# Substitutions in a nanobody against a Corynebacterium RelE/StbE toxin

The surface covered by this nanobody had two adjoining parts: a β-strand near the target's N-terminus, with backbone groups available for pairing, and a helical face rich in arginine and lysine. The target was an addiction module toxin of the RelE/StbE family from Corynebacterium, and the sequence used may represent one domain of it.

Target sequence: MDYNIAFTRQAKRELQKIHQGNRKQYQRIKRAIGGLAKDPYPPGSIALSGRSGRRIRVGNYRVLYSVEEQEVLVEVFTVGARGNVYKR

Starting nanobody: EVKLVESGGGLVQPGGSLRLSCAASGFTFPNTDAGWYRQTPGKQRDLVADIHSDDETDYGDSVKGRFTISRDNTKNTVYLQMNSLKPEDTAVYYCARDNDGPDFIIMYWGQGTQVTVSS

Folding the sequences together gives this model.
Amino acid sequence: MDYNIAFTRQAKRELQKIHQGNRKQYQRIKRAIGGLAKDPYPPGSIALSGRSGRRIRVGNYRVLYSVEEQEVLVEVFTVGARGNVYKR
Amino acid sequence: EVKLVESGGGLVQPGGSLRLSCAASGFTFPNTDAGWYRQTPGKQRDLVADIHSDDETDYGDSVKGRFTISRDNTKNTVYLQMNSLKPEDTAVYYCARDNDGPDFIIMYWGQGTQVTVSS
């Protein structure tokens, strides 16, 4: 069964900013997010340190998400450059 | 209940064309982001094309210039025109569409339609 992907409004806004500023990076990030529907634990996905959730790397960007197994849902809650996504 | 139904897949020779359709029902917001993804066995879904609420489009590098995404909001349908098809375009093609909810924006998927490009 394939996972549905949910975005917080913040994550969607972050994706829109990336799209406007760097279309190639946006395409790579969207490709990676789409892949989480079939496999939410791809190679390179790791658990976050000090908080719940997981992340994958896409170039200099990180996609932070949680996996809700019982709801068959991936929730993307942060997308951003390496240094910014770990603040707060 | 939200549903997406893809159609238009099939077997085609290299250099040929297909037009995929994705009909949506149960969505509460017209003009949402929509897209097409494709998947081969053992791989993750790969972005093929996006169309945004303002009609801006985006394409994966391997299909740019050959594929065109469009939509008809009166029919709640998104299309993918695929020209100059190559064997490497063989995949299951999935429609995806955002539905803007109170707390989350949820991307829904169709069941997929097979495209096979074979000489």
């Amino acid at each position: 069964m394939d996972y549905n992907i949910a975005f917080t409004r913040q994550a969607k806004r972050e994706l829109q900013k990336i799209h406007q500023g760097n279309r190639k990076q946006y395409q790579r990030i969207k490709r990676a997010i789409g892949g989480l529907a079939k496999d939410p634990y791809p190679p390179g996905s790791i658990a976050l340190s000090g908080r719940s959730g997981r992340r994958i790397r896409v170039g200099n960007y990180r996609v932070l998400y949680s996996v809700e197994e019982q709801e068959v849902l991936v929730e993307v809650f942060t997308v951003g450059a390496r240094g910014n996504v770990y603040k707060r | 209940e939200v549903k997406l139904v893809e159609s238009g897949g099939g077997l085609v020779q290299p250099g040929g064309s297909l037009r995929l359709s994705c009909a949506a029902s149960g969505f509460t917001f017209p003009n949402t982001d929509a897209g097409w993804y494709r998947q081969t066995p053992g791989k993750q879904r790969d972005l093929v094309a996006d169309i945004h609420s303002d009609d801006e489009t985006d394409y994966g590098d391997s299909v740019k210039g050959r594929f065109t995404i469009s939509r008809d909001n009166t029919k709640n349908t998104v299309y993918l025109q695929m020209n100059s098809l190559k064997p490497e375009d063989t995949a299951v093609y999935y429609c995806a569409r955002d539905n803007d909810g109170p707390d989350f924006i949820i991307m829904y998927w169709g069941q997929g339609t097979q495209v096979t490009v074979s000489s």

Residues are numbered sequentially along each chain, without an antibody numbering scheme. In the starting model, the binder's CDR3 ran alongside target Ile5, Ala6 and Phe7, while CDR2 met target His19, Arg23, Tyr26 and Gln27. Binder Asp33 in CDR1 formed a salt bridge with target Lys12, and framework residues extended the footprint to target Asp2, Tyr3 and the helix from Arg31 to Lys38. All structures and effects on binding were computed, with a model scoring each interface, and none was measured.

Trial 1. The run began with Ile105→Val in CDR3 of the starting design, which served as the current lead. The isoleucine shared a backbone-to-backbone hydrogen bond with target Phe7 and rested against target Lys12. The substitution was predicted to weaken binding greatly and was not kept. The variant could not be placed on the target with confidence, so its contacts were unknown. Valine is only one carbon smaller, which suggested that the full reach of isoleucine mattered here.

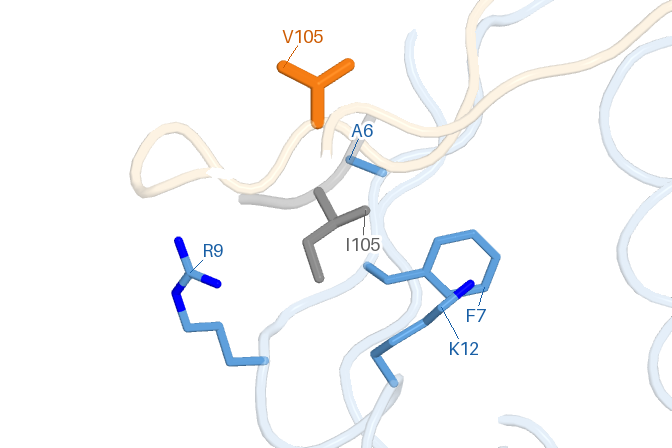
Ile105→Val overlaid on the earlier design's pose, with the old side chain in gray, the new one in orange, and target Ala6, Phe7, Arg9 and Lys12 in blue. Only one of the repeated predictions is pictured each time, with dashes for its possible hydrogen bonds; some don't hold up in repeat predictions, and the text doesn't count them.

Trial 2. Ile105→Thr replaced the same residue, beside target Phe7 and Lys12, with a polar β-branched one. This variant was far inferior by the score, and isoleucine stayed. Again no reliable binding mode emerged. Threonine is about as short as valine and less hydrophobic, so both results were consistent with a need for enough nonpolar side chain to lie against the aliphatic stem of target Lys12.

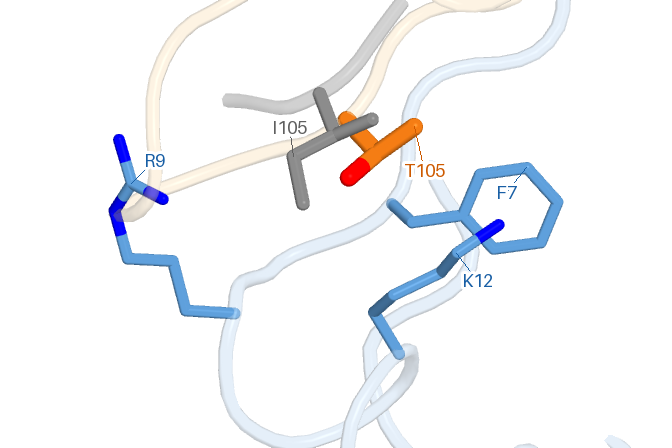
Ile105→Thr overlaid on the earlier design's pose, with target Phe7, Arg9 and Lys12.

Trial 3. Thr57→Glu altered a CDR2 residue whose backbone was hydrogen bonded to target Arg23. The modelled interaction was essentially unchanged, and the current lead retained threonine. Glutamate made the same backbone bond and added no salt bridge, despite the basic surface nearby. Because the contact ran through the main chain, the choice between these side chains probably mattered little.

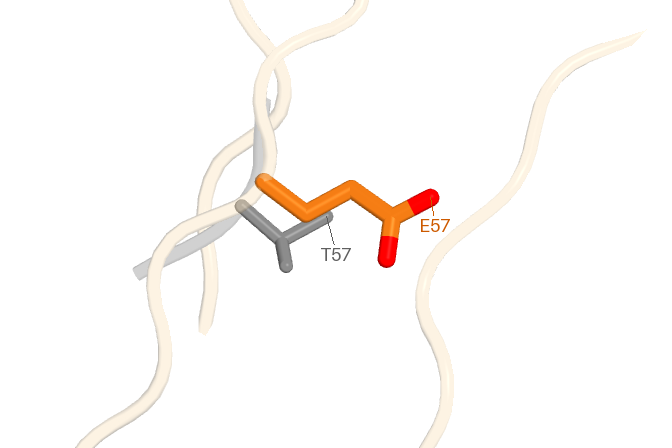
Thr57→Glu, with no target residue near enough to be drawn.

Trial 4. Tyr108→Gln exchanged a CDR3 aromatic that only grazed target Asn4 for a flexible amide. The change was expected to reduce affinity sharply and was set aside. No dependable model of the complex was obtained, and the tyrosine's marginal contact did not account for so large an effect. The ring may have helped to hold CDR3 in the shape needed to meet the target strand.

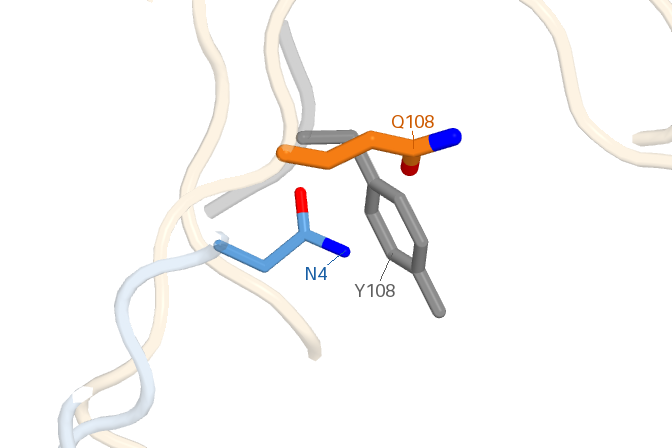
Tyr108→Gln superposed on the earlier design's pose, beside target Asn4.

Trial 5. Met107→Leu involved a CDR3 residue that engaged target Ile5 in two ways, through a hydrogen bond between backbones and through packing. The modelled interaction got weaker, so methionine remained. Leucine made only glancing contact with target Ile5 and Phe7, and the backbone bond was gone. Although the two side chains are similar in size and hydrophobicity, leucine's branch probably fitted less well and disturbed the pairing of the main chains.

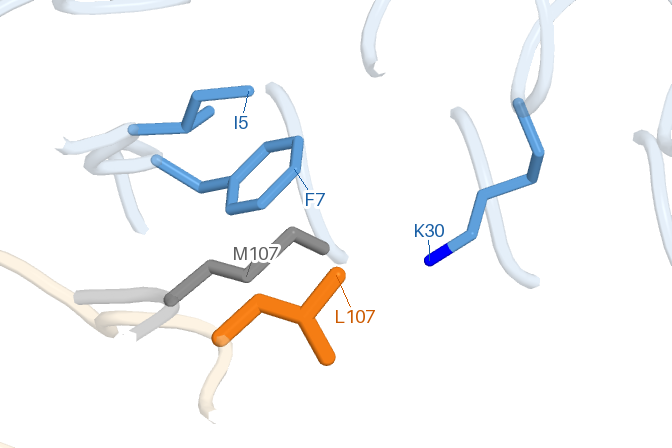
Met107→Leu, with target Ile5, Phe7 and Lys30.

Trial 6. Ile106→Phe put an aromatic ring at the neighbouring CDR3 position, where isoleucine lay against target Ala6. Binding was predicted to be much weaker, and the substitution was dropped. The position of the variant on the target was uncertain, leaving no contacts to interpret. One plausible reading was that a large, rigid ring suited this closely paired stretch less well than a compact aliphatic group.

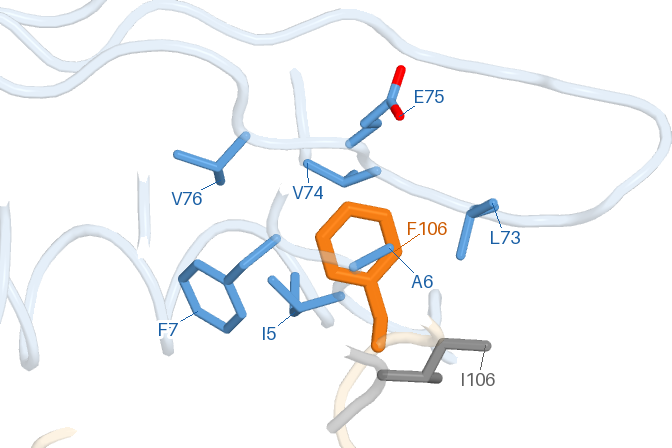
Ile106→Phe overlaid on the earlier design's pose, with target Ile5 to Phe7 and Leu73 to Val76.

Trial 7. Asp58→Lys reversed the charge of a CDR2 residue that formed a salt bridge with target Arg23 and touched target Tyr26. The variant was far inferior by the score, and the current lead stood. It yielded no trustworthy arrangement of the two proteins. The likely cause was electrostatic, since lysine would remove an ion pair and bring a positive charge up to the target's arginine.

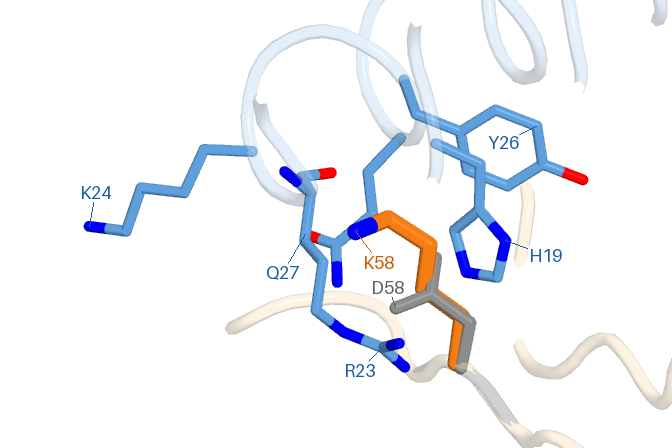
Asp58→Lys superposed on the earlier design's pose, with target His19, Arg23, Lys24, Tyr26 and Gln27.

Trial 8. Asp98→Val placed a small hydrophobic residue in CDR3 where aspartate had been salt bridged to target Lys12. This was expected to reduce affinity by a wide margin and was not carried forward. Valine made no consistent contact with the target. With no charge to offer the lysine, it presumably gave up an important attraction for which binder Asp33, the lysine's other partner, could not compensate.

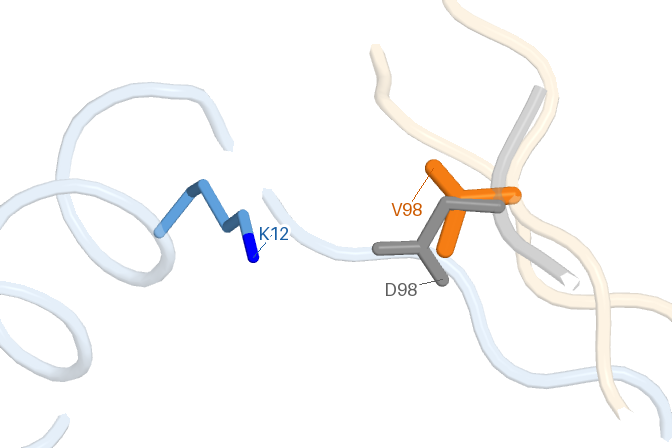
Asp98→Val, with target Lys12.

Trial 9. Met107→Ile returned to the methionine that packed against target Ile5 and bonded to its backbone. The modelled interaction got much weaker, and methionine was again retained. Unlike the leucine variant, this one could not be docked with confidence. Isoleucine branches closer to the main chain than leucine does, which may have made it still harder to fit into a space suited to a slender, flexible side chain.

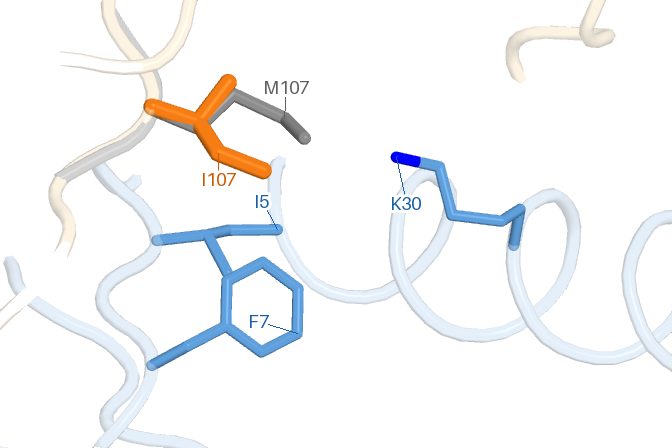
Met107→Ile, with target Ile5, Phe7 and Lys30.

Trial 10. Phe104→Arg introduced a positive charge in CDR3, where the phenyl ring had lain across target Ala6, Thr8 and Glu75. The substitution was predicted to strengthen binding, and the variant became the current lead. Arginine kept the contact with target Ala6 and formed salt bridges with target Glu68 and Glu75. These strand residues made an acidic patch at the edge of a largely basic site, and a long cationic side chain appeared to complement it better than a neutral ring.

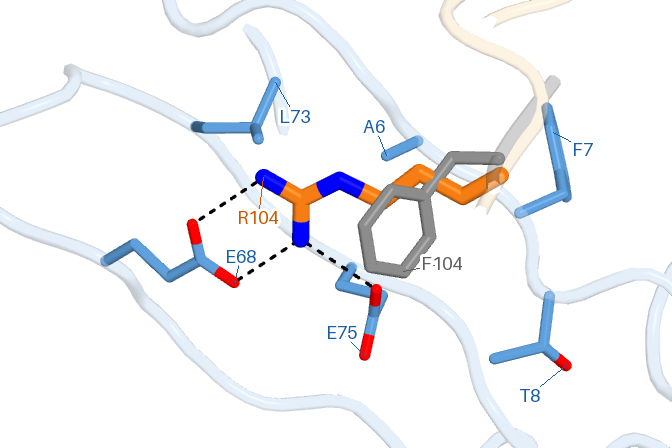
Phe104→Arg, with target Ala6, Phe7, Thr8, Glu68, Leu73 and Glu75.

Trial 11. With Arg104 now in the binder, Met107→Tyr put a phenol ring in place of the methionine paired with target Ile5. The result was far inferior to the current lead by the score and was discarded. Yet tyrosine preserved the backbone bond and packed against both target Ile5 and Phe7. Binder Leu47 also gained contact with target Gln27, and binder His52 a hydrogen bond to target His19. These contacts did not explain the loss. The ring may have been accommodated at some cost in strain, in keeping with a site selective for methionine's shape.

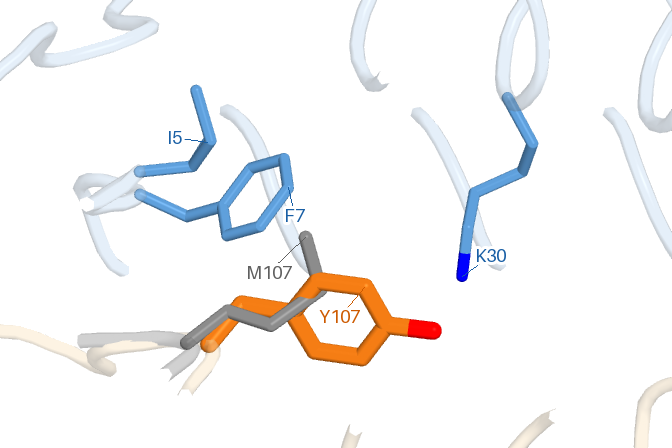
Met107→Tyr, with target Ile5, Phe7 and Lys30.

Trial 12. Asp58→His changed an aspartate that, in the current lead, was salt bridged to target Arg23, hydrogen bonded to target His19 and in contact with both that histidine and target Tyr26. Binding was predicted to weaken, and aspartate stayed. The new residue kept the hydrogen bond and lay against target His19, Arg23 and Gln27, but made no salt bridge. Elsewhere, binder Asp50 lost its hydrogen bond to target Tyr26, while binder Ile105 gained contact with target Arg9. The added packing apparently could not replace the missing polar interactions.

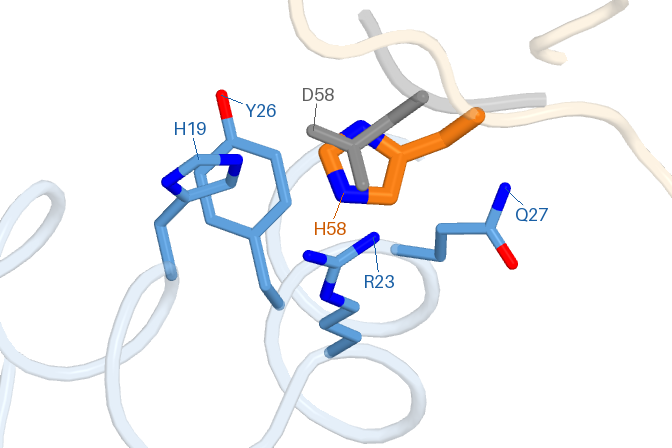
Asp58→His, with target His19, Arg23, Tyr26 and Gln27.

Trial 13. His52→Glu added an acid to CDR2 where the imidazole ring had rested against target His19 and Tyr26. The modelled interaction got weaker, leaving the current lead unchanged. Glutamate hydrogen bonded to target His19 but no longer packed against either ring. Binder Asp58 picked up contacts with target Arg23 and Gln27, including a hydrogen bond to the latter. This spot seemed to favor a flat ring against its aromatic neighbours, however basic the surrounding face was.

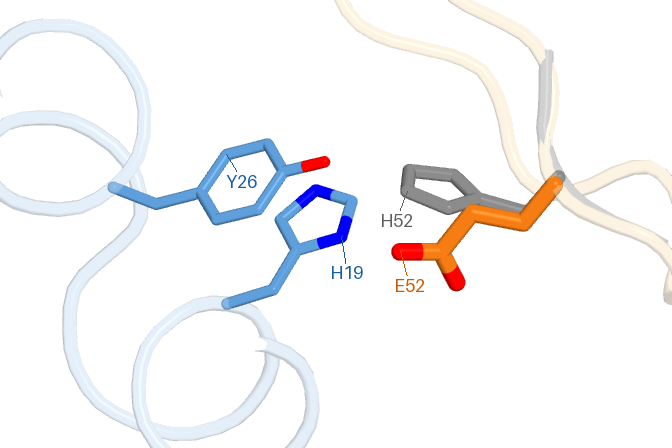
His52→Glu, with target His19 and Tyr26.

Trial 14. Asp58→Tyr brought a larger, neutral side chain to the position that linked target His19, Arg23 and Tyr26. It was expected to reduce affinity and was not adopted. Tyrosine hydrogen bonded to the backbone of target Arg23 and leaned on that residue and target Gln27. The salt bridge was lost, as was the backbone hydrogen bond from binder Tyr59 to target Gln27. Taken together, the variants at this position pointed to charge: the acid scored best, histidine and tyrosine fell short, and lysine brought a large loss.

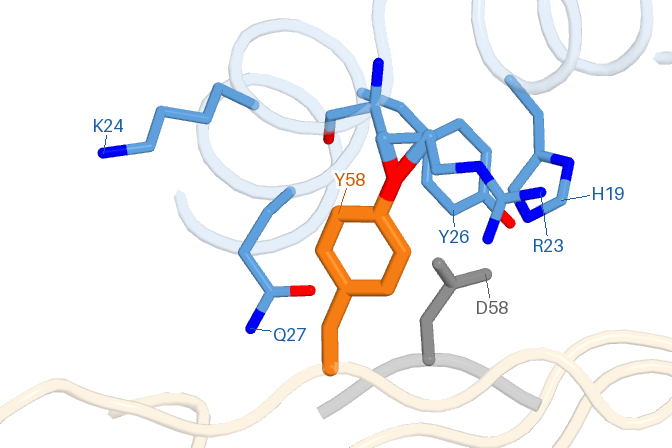
Asp58→Tyr, with target His19, Arg23, Lys24, Tyr26 and Gln27.

Trial 15. Asp98→Glu lengthened by one methylene the CDR3 acid that paired with target Lys12. The substitution was expected to enhance affinity, and it joined Arg104 in the current lead. Glutamate formed the same salt bridge, so no new partner accounted for the gain. Its extra reach and flexibility may have allowed better geometry. Alongside the valine result, this suggested that the position needed a negative charge and was sensitive to where that charge sat.

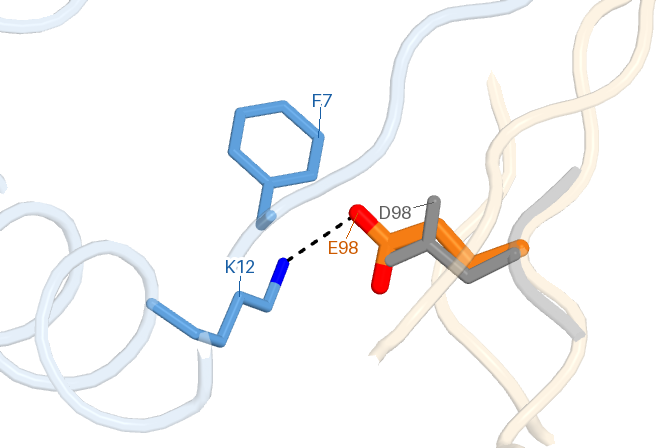
Asp98→Glu, with target Phe7 and Lys12.

Trial 16. Gly101→Tyr added a large side chain to a CDR3 residue that had met target Arg9 through a backbone hydrogen bond. The variant was superior by the score and became the current lead, carrying Glu98 and Arg104 with it. The backbone bond persisted, and binder Trp109 gained contact with target Asn4, but the new ring had no evident partner on the target. The benefit was therefore probably indirect, perhaps because tyrosine favored a loop conformation suited to the site.

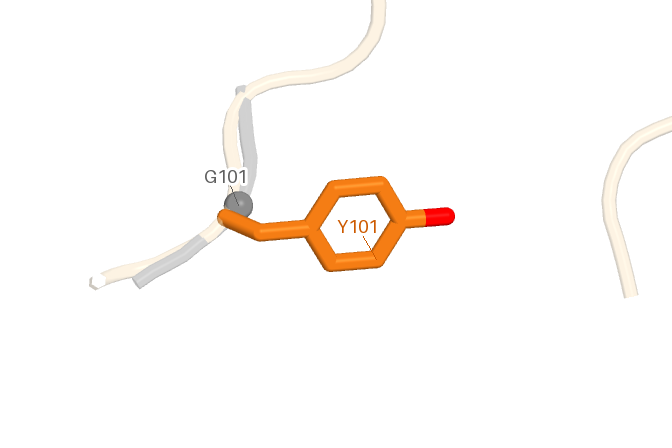
Gly101→Tyr, with no target residue near enough to be drawn.

Trial 17. Tyr101→Asp swapped the newly installed tyrosine, whose backbone bonded to target Arg9, for a short acid. Binding was predicted to weaken greatly, and tyrosine was kept. Aspartate retained the backbone bond but formed no salt bridge with the arginine. Binder Arg104 gained packing against target Ala6 and Leu73, while binder Tyr108 lost its contact with target Asn4. These shifts did not clearly explain so large a drop. Simply replacing glycine was evidently not enough, and another acid beside binder Asp100 may have unsettled the loop.

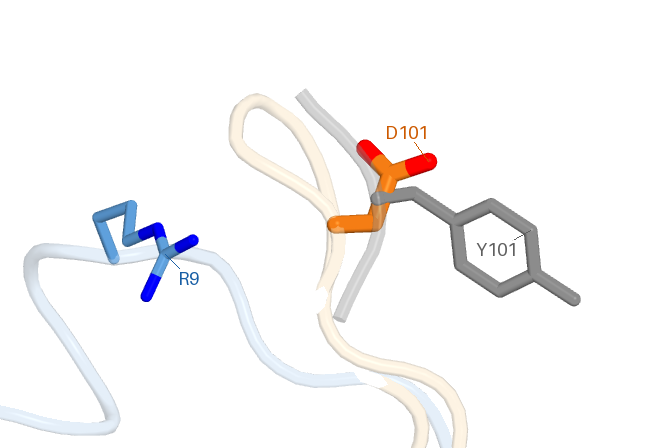
Tyr101→Asp, with target Arg9.

Trial 18. Ile106→Phe was made again, now in the current lead with its three substitutions, where isoleucine still sat against target Ala6. The modelled interaction got much weaker, and isoleucine remained. This time the contacts could be read, and the ring touched target Ala6 and Leu73. Binder Leu47 and Asp58 gained packing against target Gln27 and His19, respectively, and binder Asp100 formed a salt bridge with target Arg9. However, binder Asp58 lost contact with target Tyr26, and binder Tyr108 and Trp109 both came away from target Asn4. The ring seemed to fit only by shifting the wider interface, which would agree with its large predicted cost in both backgrounds.

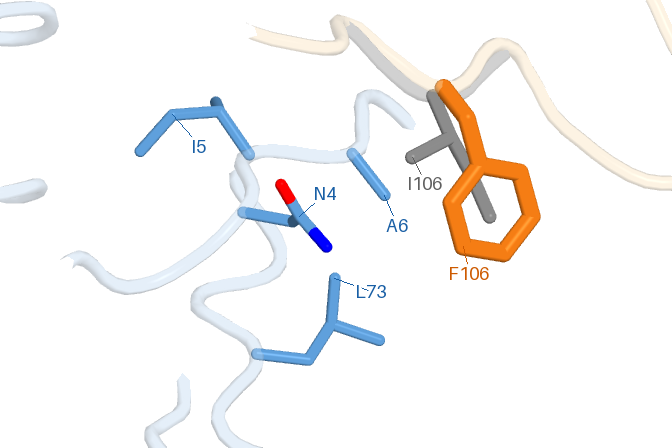
Ile106→Phe, with target Asn4, Ile5, Ala6 and Leu73.

The best design overall was the one from trial 16, which combined Asp98→Glu, Gly101→Tyr and Phe104→Arg, all in CDR3. It was far superior to the starting nanobody by the score, and its interface was predicted with confidence.

Final nanobody: EVKLVESGGGLVQPGGSLRLSCAASGFTFPNTDAGWYRQTPGKQRDLVADIHSDDETDYGDSVKGRFTISRDNTKNTVYLQMNSLKPEDTAVYYCARENDYPDRIIMYWGQGTQVTVSS

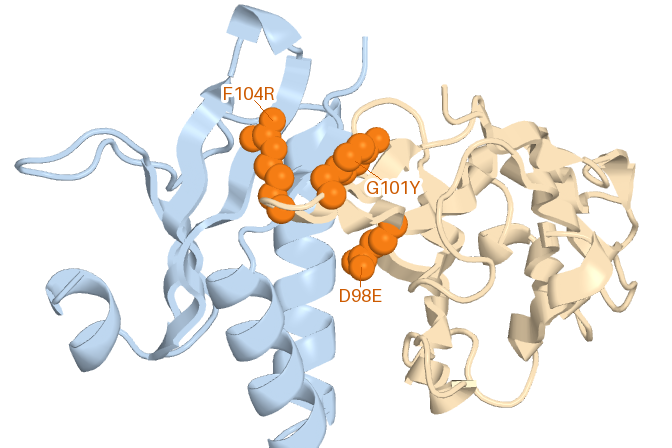
The whole final complex, with the target in pale blue, the binder in pale orange and the side chains that differ from the start as orange spheres.

Against this target, the predictions favored a CDR3 that paired its backbone with target Ile5 and Phe7 and carried closely fitting nonpolar side chains: isoleucine at binder positions 105 and 106, and unbranched methionine at 107. They also favored tyrosine at binder positions 101 and 108, possibly for the sake of loop shape, since neither ring made extensive contact with the target.

Around that core, the predictions favored charges matched to particular partners. Binder position 58 called for aspartate opposite target Arg23, position 98 for an acid, preferably glutamate, opposite target Lys12, and position 104 for arginine opposite target Glu68 and Glu75. Histidine at binder position 52 suited target His19 and Tyr26. The final model also held salt bridges from binder Asp33, Arg45, Asp46, Asp50 and Glu56, but their importance was not tested.

The changes to avoid, by these predictions, were a shorter side chain at binder position 105, a phenyl ring at 106, branching or a ring at 107, glutamine at 108, and loss of the acid at 58 or 98. Adding acids merely because the target surface was basic brought no predicted benefit: it made little difference at binder position 57, weakened the modelled interaction at 52 and weakened it greatly at 101.